# Side-chain requirements for an antibody against a molybdopterin synthase sulfur carrier subunit

The site on this Schekmanbacteria protein, the sulfur carrier subunit of molybdopterin synthase, posed a mixed chemical problem. Nonpolar side chains and exposed backbone lay alongside charges of both signs, so an antibody Fv had to bury the former while accommodating the latter. All structures and outcomes described here were computed, and none was measured in an assay.

Target sequence: MTLKILYFAAIREKLGKKSEEITAREGETVGDLMKRLSEKYEIVAQMEKTLMVAVNKEYRDNSYLLKDGDEVALIPPVSGGQ

Starting Fv: VH: QVQLVQSGAEVKKPGSSVKVSCKASGGSLSRYMVSWVRQAPGQGLEWMGWILPLLSIKNYAQKFQGRVIITADESSNTAYMELNSLKSEDTAVYYCAKSLDELSPDGSISTYIVLDIWGQGTMVTVSS VL: DIVLTQTPLSLPVSLGDQASISCRSSQSLLDSDGDNLLHWYLQKPGQSPKLLIYKASNRFSGVPDRFSGSGSGTDFTLKISRVEAEDLGVYFCSQGYSFRSITFGAGTKLELK

Residues were numbered sequentially along each chain, with antibody positions marked VH or VL. Each mutant was built on and compared with the reference, the best design up to that point.

## 1. VH S104F/VL F99S

This pair seemed to diminish predicted affinity greatly. VL F99, in CDR-L3, had rested against target M52 and Y59, whereas serine made no lasting contact. VH F104, in CDR-H3, packed against target V78, but this apparently could not offset the lost aromatic surface.

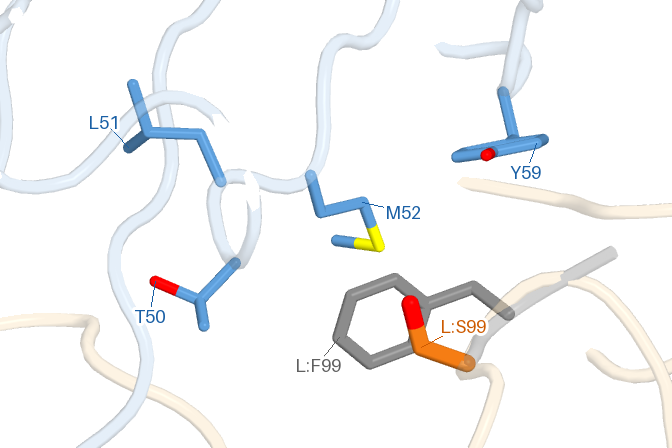
VL F99S beside target M52 and Y59, with the old side chain gray, the new one orange and target residues blue. Here and below, any dashes link polar atoms that lie close in one sampled model; some don't hold up in repeat predictions, and the text doesn't count them.

## 2. VH S56D/VL F99Y

The double change helped predicted binding and became the reference. In CDR-H2, VH S56 had only grazed target K57, while aspartate formed a salt bridge with it. VL Y99 kept the ring against target M52 and Y59 and added a hydroxyl. Either mutation could have supplied the gain.

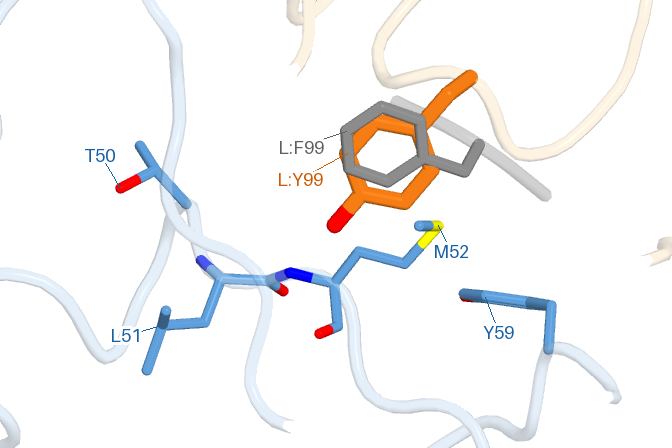
VL F99Y with target T50, L51, M52 and Y59.

## 3. VH I109F

The likely effect of VH I109F was that predicted binding became weaker. This CDR-H3 isoleucine had packed against target M52 and I75 and made backbone hydrogen bonds to target P76 and V78. Phenylalanine touched more residues, but the P76 bond disappeared, as did the backbone bond from VH D106 to target A9. The ring probably disturbed the loop's alignment.

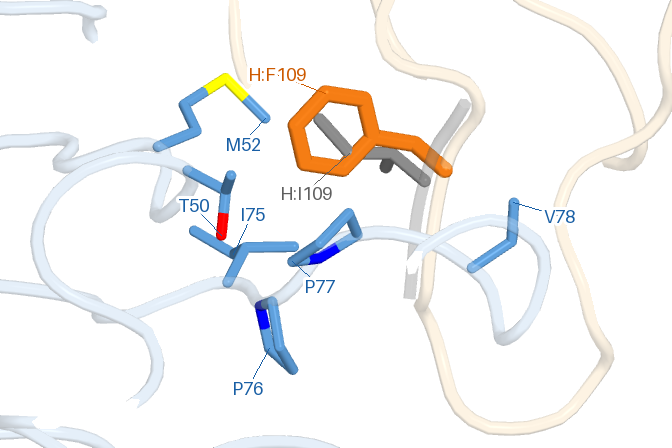
VH I109F among target M52, I75, P76, P77 and V78.

## 4. VH I57L/I109L

These mutations appeared to lower predicted affinity sharply. VH L109 preserved the isoleucine's contacts. VH L57, in CDR-H2, exchanged target A54 and I75 for M52, and the neighboring VH D56 lost its salt bridge. The contacts thus implicated position 57, although it was not tested alone.

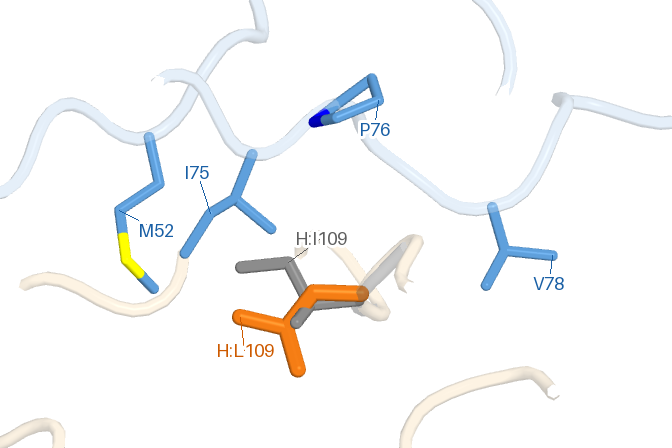
VH I109L with target M52, I75, P76 and V78.

## 5. VH D56K/I57Q

This change badly hurt predicted binding, and no reliable complex emerged. Lysine replaced the acidic partner of target K57 with a like charge, while glutamine made polar a position that had covered target A54 and I75. Both were plausible liabilities.

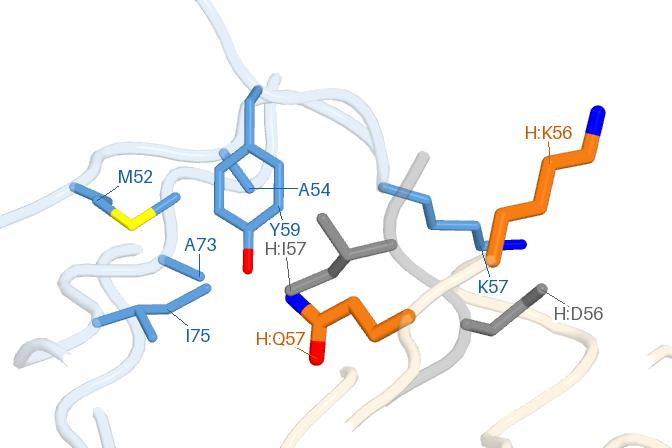
VH D56K/I57Q near target A54, K57 and I75.

## 6. VH S108N

The predicted effect of VH S108N was weaker binding. In CDR-H3, serine had lain against target P76 and V78, whereas asparagine met P77 and V78. VH D106 lost its backbone bond to target A9, suggesting that the larger side chain shifted the loop.

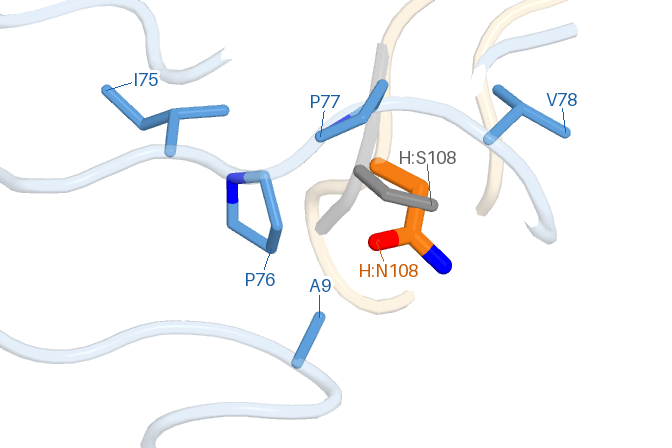
VH S108N with target A9, P76, P77 and V78.

## 7. VH L55E/S110W

The pair seemed to reduce modelled affinity severely. VH L55, in CDR-H2, had packed against target I75, but glutamate merely brushed target F8 and K57. VH W110, in CDR-H3, gained contact with target V78 and G81. Placing a charge beside nonpolar surface may have outweighed that addition.

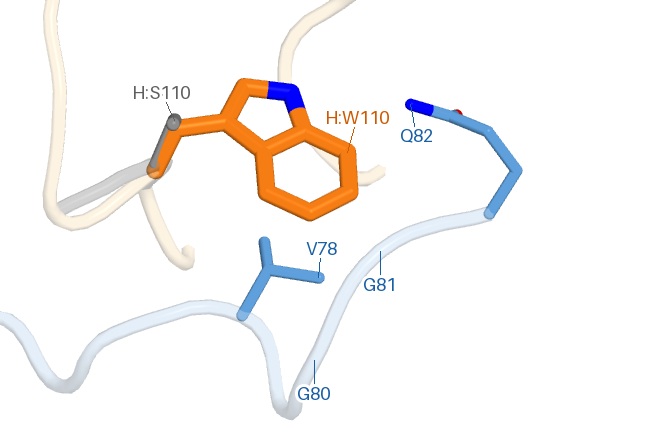
VH S110W near target V78, G80, G81 and Q82.

## 8. VH S108I

The VH S108I change hurt predicted binding greatly. The antibody shifted, leaving isoleucine only skimming target P77, V78 and S79. VH D106 lost target A9, and VH I109 lost target M52. A branched hydrophobic group apparently fitted poorly where serine had sat.

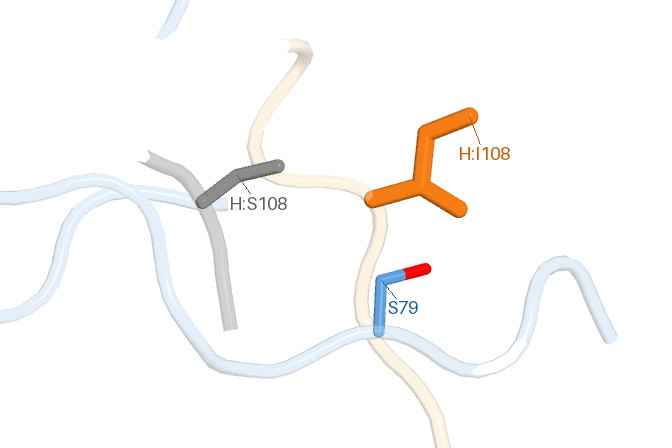
VH S108I near target S79, with the old binder laid onto the new pose.

## 9. VH N59Y/G107D

The predicted effect of this pair was much weaker binding, and the complex could not be modelled with confidence. VH N59, in CDR-H2, had packed against target Y59, while VH G107, in CDR-H3, had lightly touched target F8, A9, I75 and P76. Either larger residue might have crowded the interface.

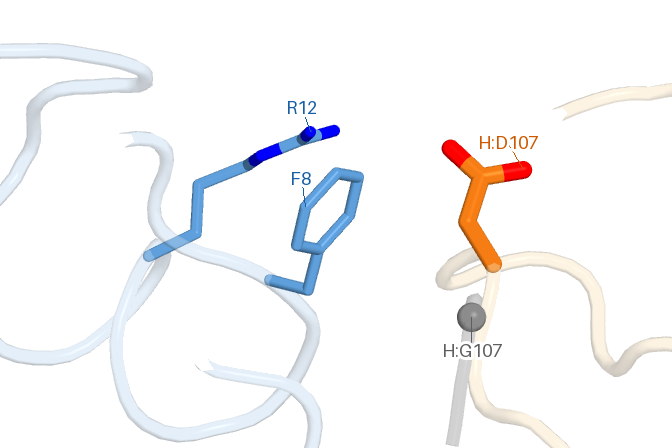
VH G107D near target F8 and R12.

## 10. VH D106E/S110F

These mutations seemed to diminish predicted affinity. VH E106 retained the backbone bond and packing with target A9, and VH F110, like serine, scarcely reached target V78. VH T111 gained target T50 as VH S108 lost target P76, a small exchange that did not explain the decline.

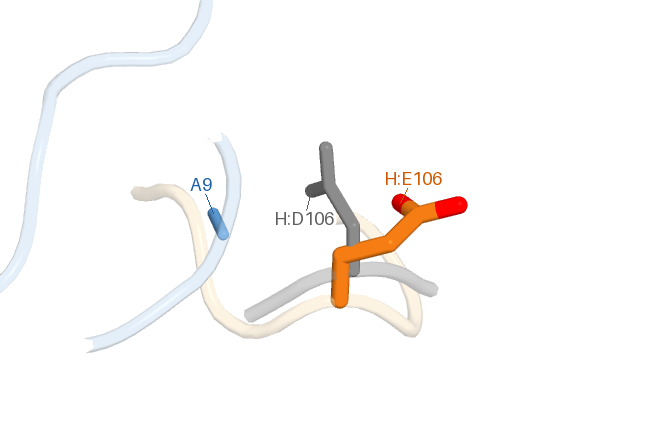
VH D106E beside target A9.

## 11. VH S108G/VL Y99P

This change was very harmful to predicted binding. VH G108 kept only glancing contact with target P76 and V78, and the bond between VH D106 and target A9 was lost. VL P99 still touched target M52 but no longer Y59. Both sites had given up packing, so either could have been responsible.

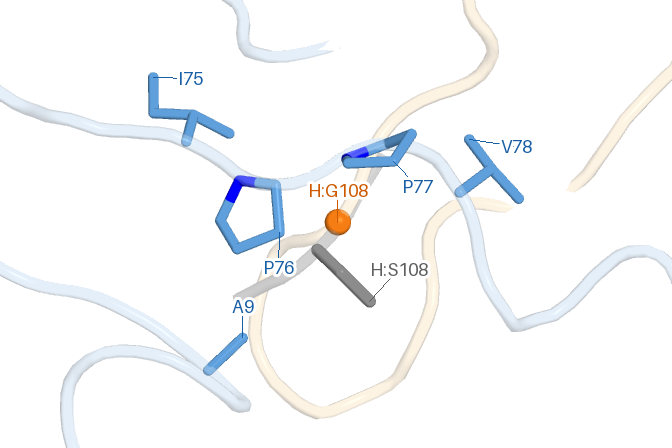
VH S108G with target A9, P76 and V78.

## 12. VH L103M

The expected effect of VH L103M was stronger binding, and it became the reference. Neither residue at this CDR-H3 position held a steady target contact. VL Y99, however, gained a hydrogen bond to the backbone of target T50, so methionine may have acted indirectly through loop packing.

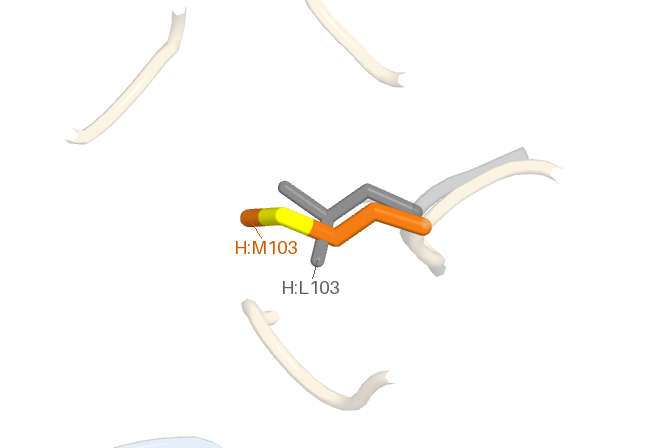
VH L103M, with no target residue close enough to be drawn.

## 13. VH K58S/S108H

The pair appeared to lower computed affinity. VH S58, in CDR-H2, kept the backbone bonds to target K57 and Y59. VH H108 added target A9 and P77 to the serine's contacts. The contacts left the loss unexplained, though it agreed with the earlier replacements of VH S108.

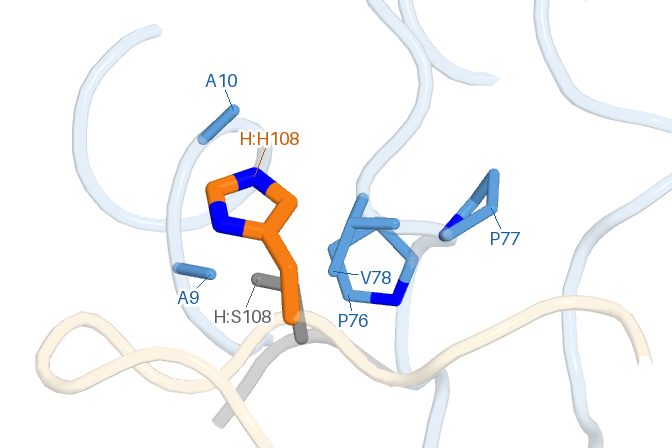
VH S108H with target A9, P76, P77 and V78.

## 14. VH N59R/S104F

This change hurt predicted binding severely. VH R59 still packed against target Y59 but formed no salt bridge with nearby D61, and VH F104 again met target V78. Meanwhile, VH L55, I57 and S108 lost target I75, M52 and P76, respectively. The added bulk may have loosened both loops.

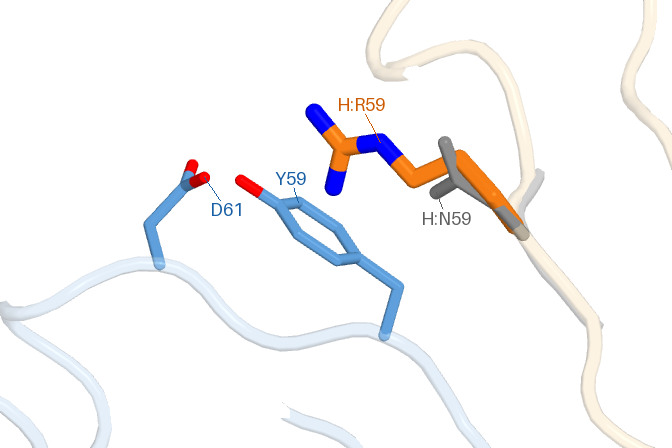
VH N59R beside target Y59 and D61.

## 15. VH D56S/VL Y99W

With this pair, predicted binding became neither clearly stronger nor weaker, and the reference was retained. VH S56 largely withdrew from target K57. VL W99 replaced tyrosine's hydrogen bonds to the backbone of target T50, L51 and M52 with packing against those residues, and left target Y59. The broader ring may have compensated for the losses.

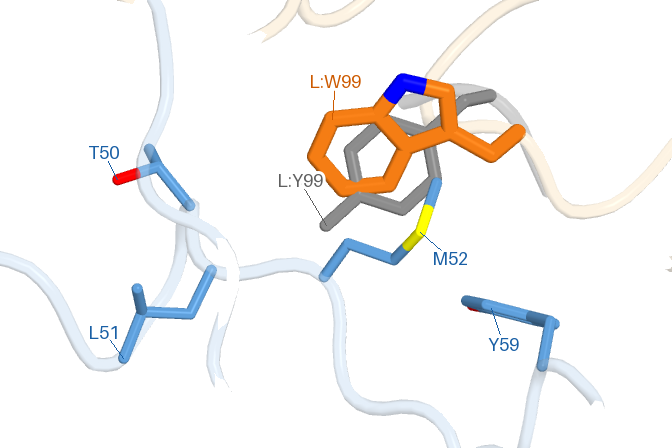
VL Y99W with target T50, L51, M52 and Y59.

## 16. VH S104T/VL D31N

The pair seemed to enhance predicted affinity and was carried forward. VH T104, like serine, only grazed target V78, and neither residue at VL 31, in CDR-L1, steadily contacted the target. VH S108 even lost target P76, so the contacts did not account for the gain.

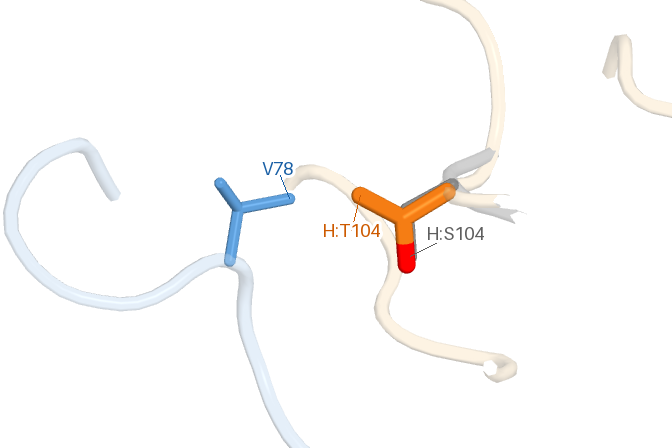
VH S104T beside target V78.

## The final design and the preferences of the site

The best design carried VH S56D/L103M/S104T and VL D31N/F99Y. Its interface was modelled with confidence, and its predicted binding far exceeded that of the starting Fv.

Final Fv: VH: QVQLVQSGAEVKKPGSSVKVSCKASGGSLSRYMVSWVRQAPGQGLEWMGWILPLLDIKNYAQKFQGRVIITADESSNTAYMELNSLKSEDTAVYYCAKSLDEMTPDGSISTYIVLDIWGQGTMVTVSS VL: DIVLTQTPLSLPVSLGDQASISCRSSQSLLNSDGDNLLHWYLQKPGQSPKLLIYKASNRFSGVPDRFSGSGSGTDFTLKISRVEAEDLGVYFCSQGYSYRSITFGAGTKLELK

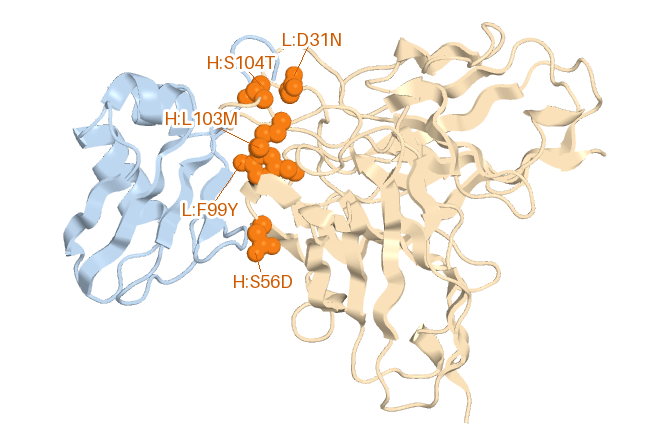
The final complex, with the target pale blue, the binder pale orange and side chains differing from the start as orange spheres.

The predictions favored a hydrophobic center over target M52 and I75, with isoleucine at VH 57 and 109 and support from VH W50 and L55. They also favored an aromatic residue at VL 99, where tyrosine combined packing with a hydrogen bond to target backbone. Complementary charges flanked this center, VH D56 facing target K57 and VL R100 facing target D61, although neither was tested in isolation.

Backbone hydrogen bonds from VH K58, D106 and I109 secured the loops. Serine was preferred at VH 108, as were small residues at VH 104 and 107, the latter two on evidence from paired mutations. The predictions argued against bulk at VH 108 or 109 and, less directly, against polar replacements at VH 55 and 57, large residues at VH 59 and a positive charge facing target K57.